Target, the DUF1643 domain-containing protein from Bacteria (possibly one domain of it): MALISECENYRYWLERSWEQEGSKEEELLFVLLNPSTADDKTDDPTIRKLRGFTSRWGYRKFKVVNLYALRSSKPDVLKADHSPVGAENDYWLKRLLGEHRTIVCAWGNHADKRRVQYFRGLADELGVSLLCLGKTKQGQPRHPLYLPYDQKLETYV
Starting binder, an 86-residue minibinder: MKKKNISKEEARQIGRKLLKEFDKVVKEDQGDKSAADHTEEEFLEFMKAQLDSAKYPGLSEKQDKLVEKEGLKLFREFKKKYGRNQ

Here is the predicted structure of the unmutated complex.
């Protein structure tokens, strides 16, 4: 299931769940850069990778939020709007950060520094810890696509 | 030439390790596929992502490109030896 704006240009979150015997019922939260092509029924390679990590860690549920809600499949809207965050994205970021115990950041190197600082400020205000799957040379949380499934979670902050 | 620079052979050794890692990731993700079932562009993007890891802090941009170049040569050899005709 996904929450997509009325204009269809923004995806505020996406969720996946499946049946898995012996799995934990906790939902994981992943924080990525921006949505790609995945929707209610269609997974892209990133979402498939997140499913792989989540399943191997013994969970059966995850949700994805993004620093920017603007969908990359509509570049003309990107230029015309000049508003990649999306009007409701900060509301959903704050709400979902408060509702999840395990938060995995994975937005890579392409986020604006002020946007990263804003997000980290939300997490600090809420008293939540942020994890990642390793860091880039720039100190940013690595994108999951090219990571092996035995990659360890570590503290991002 | 001084030994403080990364040599072509040292870059090739790193490229070989990256190719083995790429093959591992592909097999984990795709079960019945191997690195030989992928394109040079896909392997190049993989190498760029790994070299950008904080675990490779000692390489310059020039040295990263040498690793990528030698890695692509190894990938072509690997595809020639183990690849299916595409």
């Amino acid at each position: 299931m996904a929450l997509i704006s009325e204009c269809e240009n923004y995806r505020y979150w996406l969720e996946r769940s499946w049946e898995q015997e012996g799995s934990k019922e906790e939902e994981l939260l992943f924080v990525l850069l921006n949505p790609s092509t995945a929707d209610d029924k269609t997974d892209d390679p990133t979402i498939r990778k997140l499913r792989g990590f989540t399943s191997r860690w013994g969970y059966r549920k995850f949700k994805v939020v993004n620093l920017y809600a603007l969908r990359s499949s509509k570049p003309d809207v990107l230029k015309a709007d000049h508003s990649p965050v999306g009007a409701e994205n900060d509301y959903w970021l704050k709400r979902l950060l408060g509702e999840h115990r395990t938060i995995v950041c994975a937005w890579g190197n392409h986020a604006d520094k002020r946007r990263v600082q804003y997000f980290r400020g939300l997490a600090d205000e809420l008293g939540v810890s942020l994890l990642c799957l390793g860091k880039t040379k720039q100190g940013q949380p690595r994108h999951p696509l090219y990571l092996p499934y035995d990659q360890k979670l570590e503290t991002y902050v | 030439m001084k030994k403080k620079n990364i040599s072509k052979e040292e870059a090739r050794q790193i490229g070989r390790k990256l190719l083995k890692e790429f093959d591992k990731v592909v097999k984990e993700d795709q079960g019945d596929k191997s690195a030989a079932d992928h394109t040079e562009e896909e392997f190049l993007e993989f190498m760029k992502a790994q070299l950008d890891s904080a675990k490779y802090p000692g390489l310059s941009e020039k040295q990263d490109k040498l690793v990528e170049k030698e890695g692509l040569k190894l990938f072509r050899e690997f595809k020639k030896k183990y690849g299916r005709n595409q």

Every structure below is a model, and every verdict on binding is a prediction drawn from a modelled interface, not a measurement.

The first variant carried Tyr56Gln and was predicted to be harmless, about level with the start, which stayed the running best. Tyr56 sat in the loop between the binder's helices 2 and 3, where its backbone hydrogen-bonded to the target's Lys137. Gln56 made no steady contact. Nearby, the binder's Asp52 gained a side-chain hydrogen bond to the backbone of Lys137 and Ala54 came to rest against the target's Lys135, while Glu45 left the target's Tyr146. Gln is polar, as Tyr partly is, which may be why the loop tolerated it.

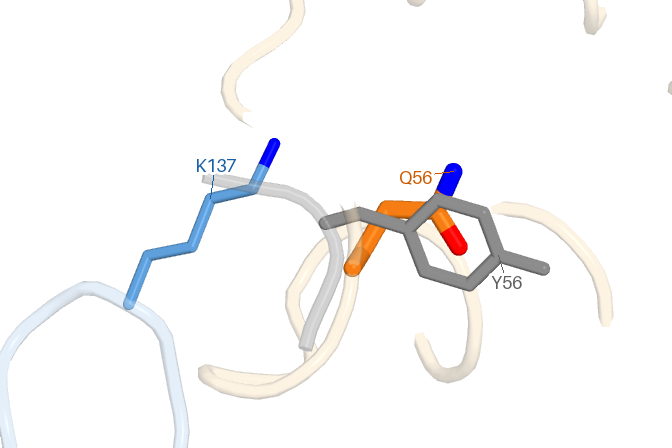
Tyr56Gln beside the target's Lys137, with the old side chain in gray, the new one in orange and the target residue in blue. Dashes in these pictures mark polar contacts in a single prediction; only those that persist from model to model count as bonds in the text.

Phe46His came next, and it was predicted to be harmful; the start remained the running best. Phe46, on helix 2, had lain against the target's Tyr146, one aromatic ring near another. His46 made only slight contact there. The binder's Phe22 and Val25 moved onto Tyr146 and Glu45 came away from it, but those gains evidently did not compensate in the prediction. His is smaller and more polar than Phe, so it was probably a weaker hydrophobic partner for Tyr146.

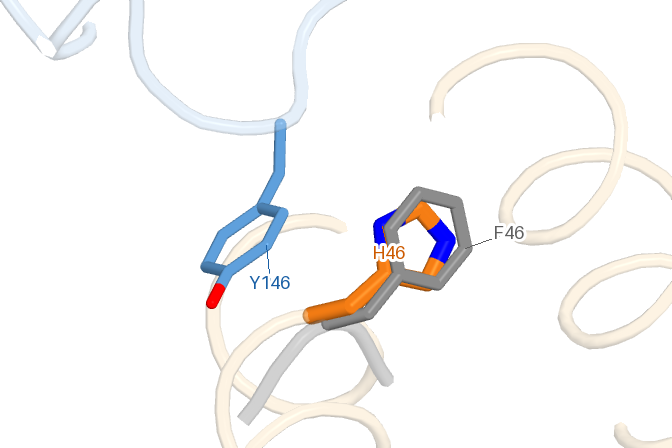
Phe46His and the target's Tyr146.

The next variant paired Asp29Asn on helix 1 with Ala49Phe on helix 2. Together they were predicted to be helpful, and both were carried forward in a new running best. Asp29 had formed a salt bridge with the target's Lys49 and a hydrogen bond to its Tyr149. Asn29 gave up both, but hydrogen-bonded to Lys49 and to the backbone of the target's Leu145. Ala49 had touched Tyr146 and used its backbone to hydrogen-bond to the target's Arg142; Phe49 instead spread over Arg142, His143, Tyr146 and Leu147. The binder's Glu28 also picked up a salt bridge with Lys49. The larger hydrophobic surface of Phe49 is a likely contributor, though the pair was not separated.

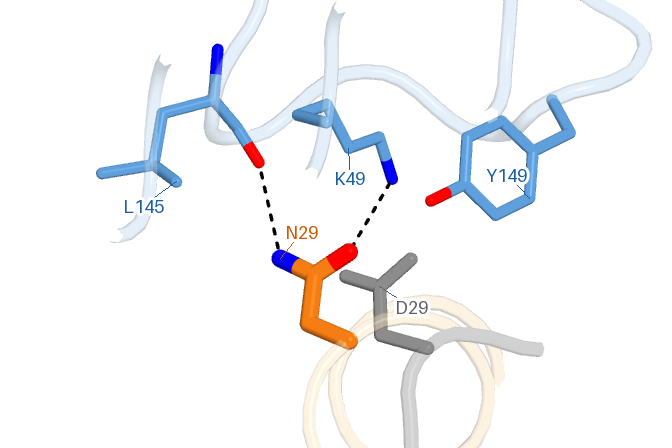
Asp29Asn with the target's Lys49, Leu145 and Tyr149.

Val25Ile and Glu28Leu, both on helix 1, were then tried together and predicted to be severely harmful. Neither was kept. In the running best, Val25 nestled against the target's Tyr146 and Pro148, while Glu28 bridged to Lys49, lay along Pro148 and Tyr149, and hydrogen-bonded through its side chain to the backbone of Tyr149. With the two mutations, the model no longer placed the binder with confidence, so no new contacts could be read. Leu cannot form a side-chain hydrogen bond or a salt bridge, which makes Glu28Leu a plausible culprit, but Val25Ile was never tested alone.

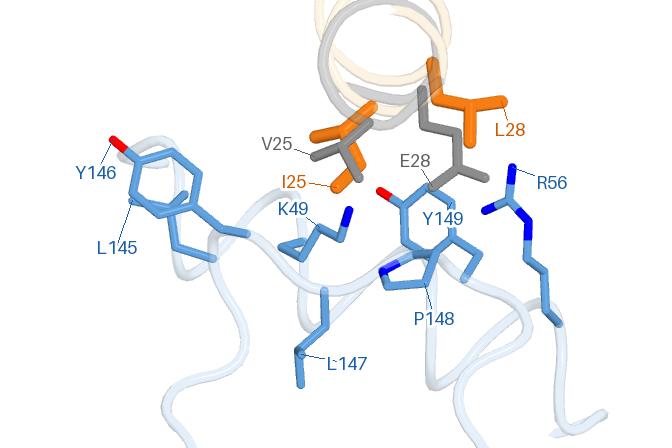
Val25Ile and Glu28Leu near the target's Lys49, Tyr146, Pro148 and Tyr149.

A single loop mutation followed, Pro57Asp. It was predicted to be helpful and became part of the running best. Pro57 had no steady contact with the target, and Asp57 only grazed Lys137. Ala54 settled against the target's Lys135, while Asp52 lost its side-chain hydrogen bond to the backbone of Lys137. These changes were small for the gain and do not fully explain it. An acidic residue close to a lysine is at least favorable in charge.

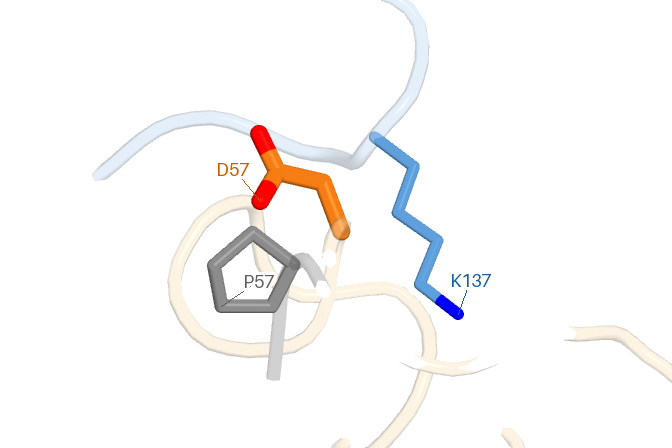
Pro57Asp near the target's Lys137.

Glu28Gln revisited helix 1 and was predicted to be harmless: the variant ranked about the same, and the running best kept Glu28. The salt bridge with the target's Lys49 disappeared. Gln28 still lay against Pro148 and Tyr149 and still hydrogen-bonded through its side chain to the backbone of Tyr149. Gln is nearly the same size as Glu and remains polar, so keeping that hydrogen bond may have mattered more than keeping the charge.

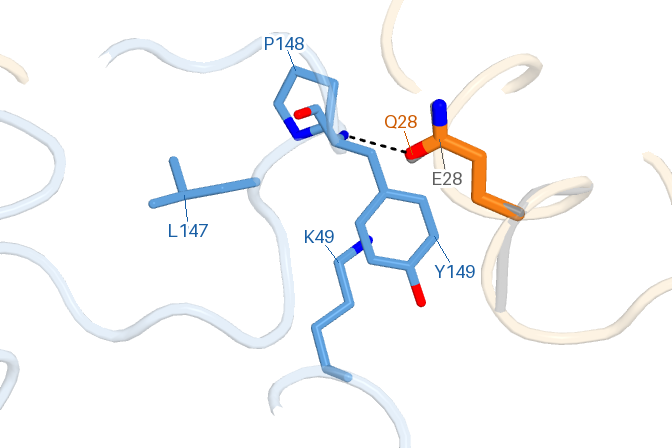
Glu28Gln with the target's Lys49, Leu147, Pro148 and Tyr149.

Two polar positions on helix 2 changed in the next variant, Gln50Leu and Asp52Thr. The prediction was of severe harm, and the running best was left alone. Gln50 had used its side chain to hydrogen-bond to the target's Arg142 and to the backbone of Tyr146. Asp52 had hydrogen-bonded to Asn109, sat against Thr136 and shared a backbone-to-backbone hydrogen bond with Lys137. Once both were replaced, the binding arrangement could not be modelled reliably. Leu has no side-chain hydrogen-bonding group and Thr has no negative charge, so either loss could have contributed; the variant does not say which dominated.

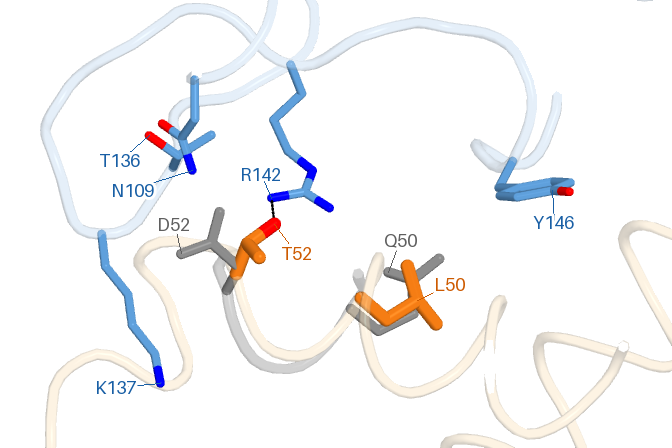
Gln50Leu and Asp52Thr with the target's Asn109, Thr136, Lys137, Arg142 and Tyr146.

Lys24Arg on helix 1 was combined with Asp57Trp in the loop, and the pair was predicted to be harmful. Neither mutation was carried forward. Arg24 preserved what Lys24 had done, resting on the target's Pro148 and forming a salt bridge with Asp150. Trp57, like Asp57, made only slight contact with Lys137. Elsewhere Glu45 returned to Tyr146 and Asp52 regained its side-chain hydrogen bond to the backbone of Lys137, but Ala54 lost its contact with the side of Lys135. Replacing an acid near Lys137 with a large neutral ring may have hurt, although the two mutations were not tested apart.

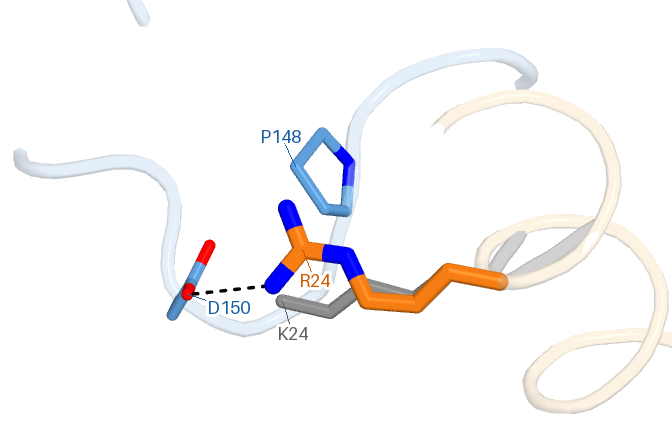
Lys24Arg with the target's Pro148 and Asp150.

Position 56 was tried again with Tyr56Leu, this time predicted to be harmful, so Tyr56 stayed in the running best. The backbone hydrogen bond to the target's Lys137 was lost, leaving only a light touch from Leu56. Ser53 also let go of the target's Arg142, while Glu45 and Asp52 gained contacts with Tyr146 and the backbone of Lys137. Gln56 had lost the same hydrogen bond without a predicted penalty, so that loss alone cannot be the explanation. Leu's lack of any polar group, beside a charged lysine, may be the difference.

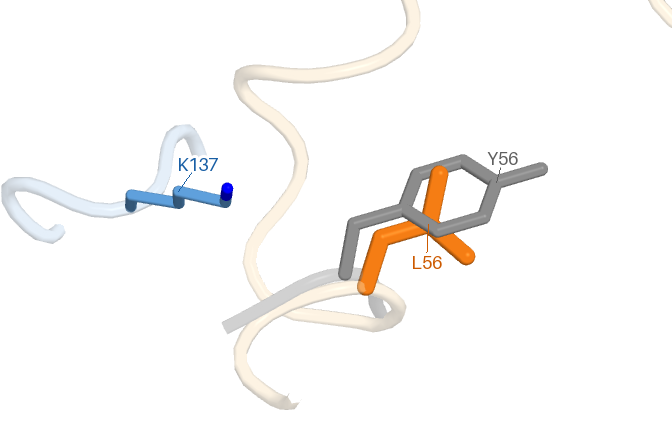
Tyr56Leu near the target's Lys137.

Ala54Trp enlarged another loop residue and was predicted to be harmful; the running best retained Ala54. Trp54 kept both the backbone-to-backbone hydrogen bond with the target's Lys135 and the contact along that residue. The only recorded loss was Ser53's contact with Arg142. The contacts therefore explain little, though the sheer bulk of Trp may have been awkward in this loop.

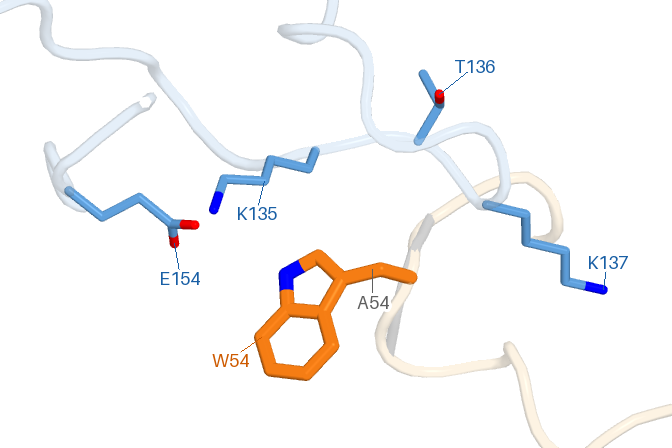
Ala54Trp with the target's Lys135, Thr136, Lys137 and Glu154.

Glu21Ser, Ala54Ser and Leu59Phe were introduced together, and the set was predicted to be harmless. With no clear advantage, it was not adopted. On helix 1, Glu21 had rested against the target's Pro148, whereas Ser21 reached nothing steadily. Ser54 kept the contacts of Ala54 and added a side-chain hydrogen bond to the backbone of Lys135. In the loop, Phe59 touched Lys137 as lightly as Leu59 had. Asp52 gained a hydrogen bond to the backbone of Lys137 and Ser53 lost Arg142. Small gains and losses may have cancelled out.

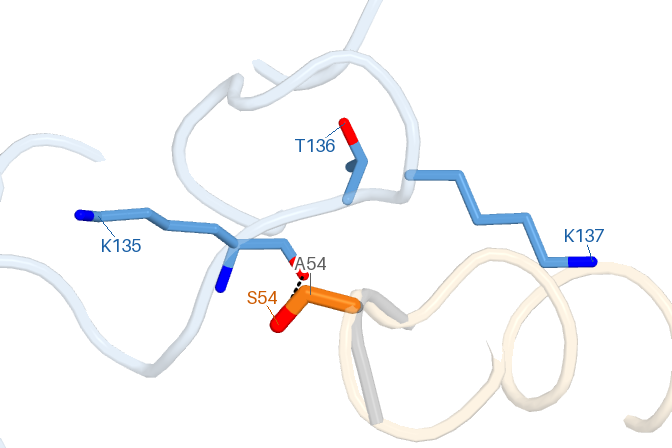
Ala54Ser with the target's Lys135, Thr136 and Lys137.

The following variant joined Glu21Leu and Glu28Gln on helix 1 with Gly83Arg on helix 3. This set was predicted to be helpful, and all three mutations entered the running best. Leu21 sat against the target's Pro148, as Glu21 had. Gln28 again gave up the salt bridge with Lys49 while keeping its other contacts. Arg83, like Gly83, had no steady contact with the target. Since Glu28Gln alone had been neutral in this same background, the gain probably came from the other mutations or from the combination. Leu21 offers Pro148 a more hydrophobic partner, but no variant isolated it.

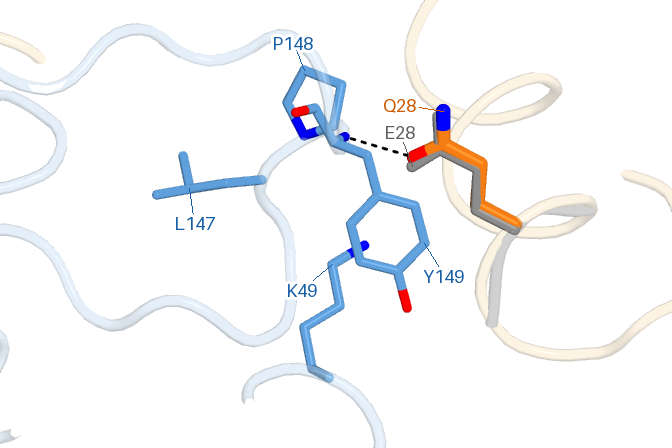
Glu28Gln with the target's Lys49, Leu147, Pro148 and Tyr149.

Leu51Tyr, near the end of helix 2, was predicted to be harmful and was not retained. Leu51's backbone had hydrogen-bonded to the target's Lys137; Tyr51 kept only a faint contact. Tyr56 and Leu59 lost their own backbone hydrogen bonds to Lys137, and Asp52 lost its backbone-to-backbone one. In return, Asp52 gained a side-chain hydrogen bond to the backbone of Lys137, and Phe49's backbone gained one to Arg142. The larger Tyr may have disturbed the close approach of this segment to Lys137.

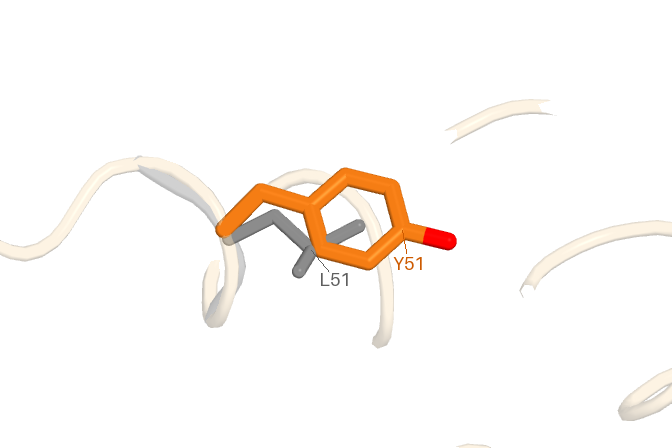
Leu51Tyr on the binder, with no target residue close enough to be drawn.

Leu51Asn, Asp52Glu and Asp57Ile were next made together. They were predicted to be harmful, and the running best did not change. Asn51 preserved the backbone hydrogen bond to the target's Lys137, and Ile57 gained contact with that same lysine. Glu52 kept its backbone-to-backbone hydrogen bond with Lys137 but lost the hydrogen bond to Asn109 and the contact with Thr136. Glu has the same charge as Asp but is longer, so it may have fitted this spot less well; the other two mutations could also have contributed.

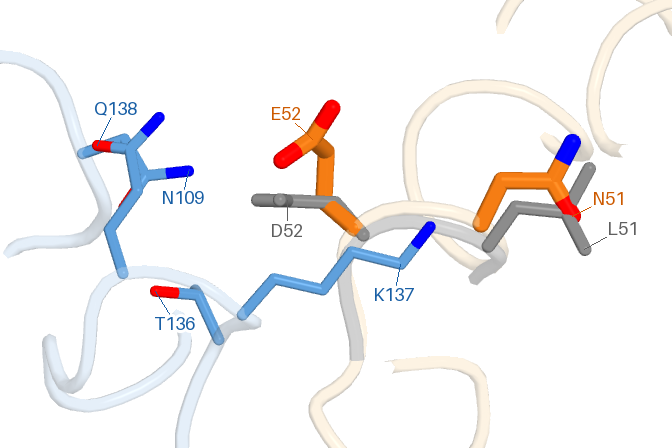
Leu51Asn and Asp52Glu with the target's Asn109, Thr136, Lys137 and Gln138.

Asn29Asp, Phe46Val and Phe49Leu formed another triple variant, predicted to be severely harmful and not carried forward. Asp29 restored the salt bridge with the target's Lys49 and the hydrogen bond to Tyr149, but lost the one to the backbone of Leu145. Val46 still met Tyr146. Leu49 also met Tyr146, yet no longer reached Arg142, His143 or Leu147, and Gln28 lost Pro148. Replacing two aromatic rings with smaller side chains probably reduced hydrophobic coverage, though the share of each mutation is unknown.

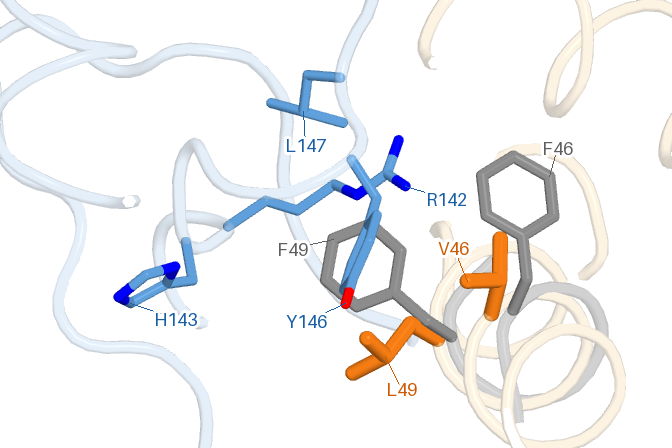
Phe46Val and Phe49Leu with the target's Arg142, His143, Tyr146 and Leu147.

Ala54Ile was predicted to be harmless, and Ala54 remained in the running best. Ile54 kept the backbone-to-backbone hydrogen bond with the target's Lys135 and the contact along it, with no other change recorded. Ile is bulkier than Ala but much smaller than Trp, which may explain why it was tolerated.

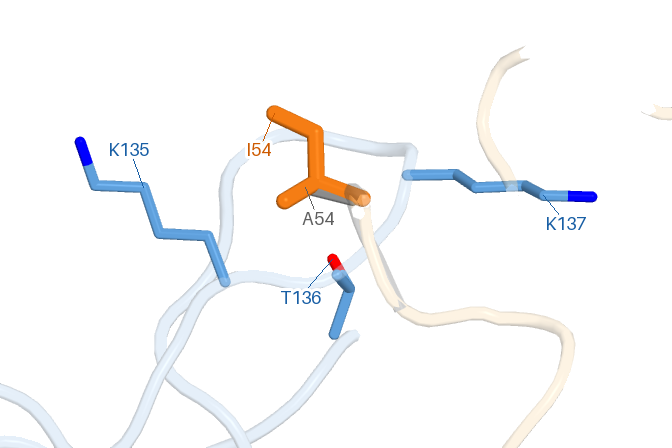
Ala54Ile with the target's Lys135, Thr136 and Lys137.

The overall best was therefore the variant that had added Glu21Leu, Glu28Gln and Gly83Arg to Asp29Asn, Ala49Phe and Pro57Asp. It was predicted to be far better than the start, with a confidently modelled interface.

Final binder: MKKKNISKEEARQIGRKLLKLFDKVVKQNQGDKSAADHTEEEFLEFMKFQLDSAKYDGLSEKQDKLVEKEGLKLFREFKKKYRRNQ

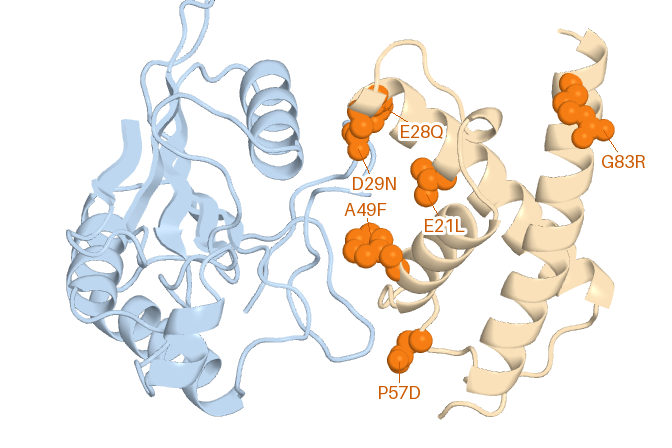
The whole final complex, with the target in pale blue, the binder in pale orange and the side chains that differ from the start shown as orange spheres.

For this target, the predictions favored a binder that covers the Tyr146 to Pro148 stretch with hydrophobic side chains: Phe at 46 and 49, Val at 25, and perhaps Leu at 21. Phe46 has the clearest support, since His alone was harmful there; the value of Phe49 rests on combined mutations. Position 28 seemed to want a polar side chain able to hydrogen-bond to the backbone of Tyr149, with Glu and Gln about equal and Leu suspect. Asn29 belonged to a helpful pair, but its own contribution remains open.

At the end of helix 2, the predictions favored keeping Gln50 and Asp52, which meet Arg142, Tyr146, Asn109 and Thr136, although neither was tested alone. Leu51 was better than Tyr. In the following loop, near Lys135 and Lys137, position 54 accepted Ala or Ile but not Trp, position 56 accepted Tyr or Gln but not Leu, and Asp57 improved on Pro. The main things to avoid were oversized side chains at 51 and 54, a greasy one at 56, and, more tentatively, the loss of polar groups at 28, 50 and 52.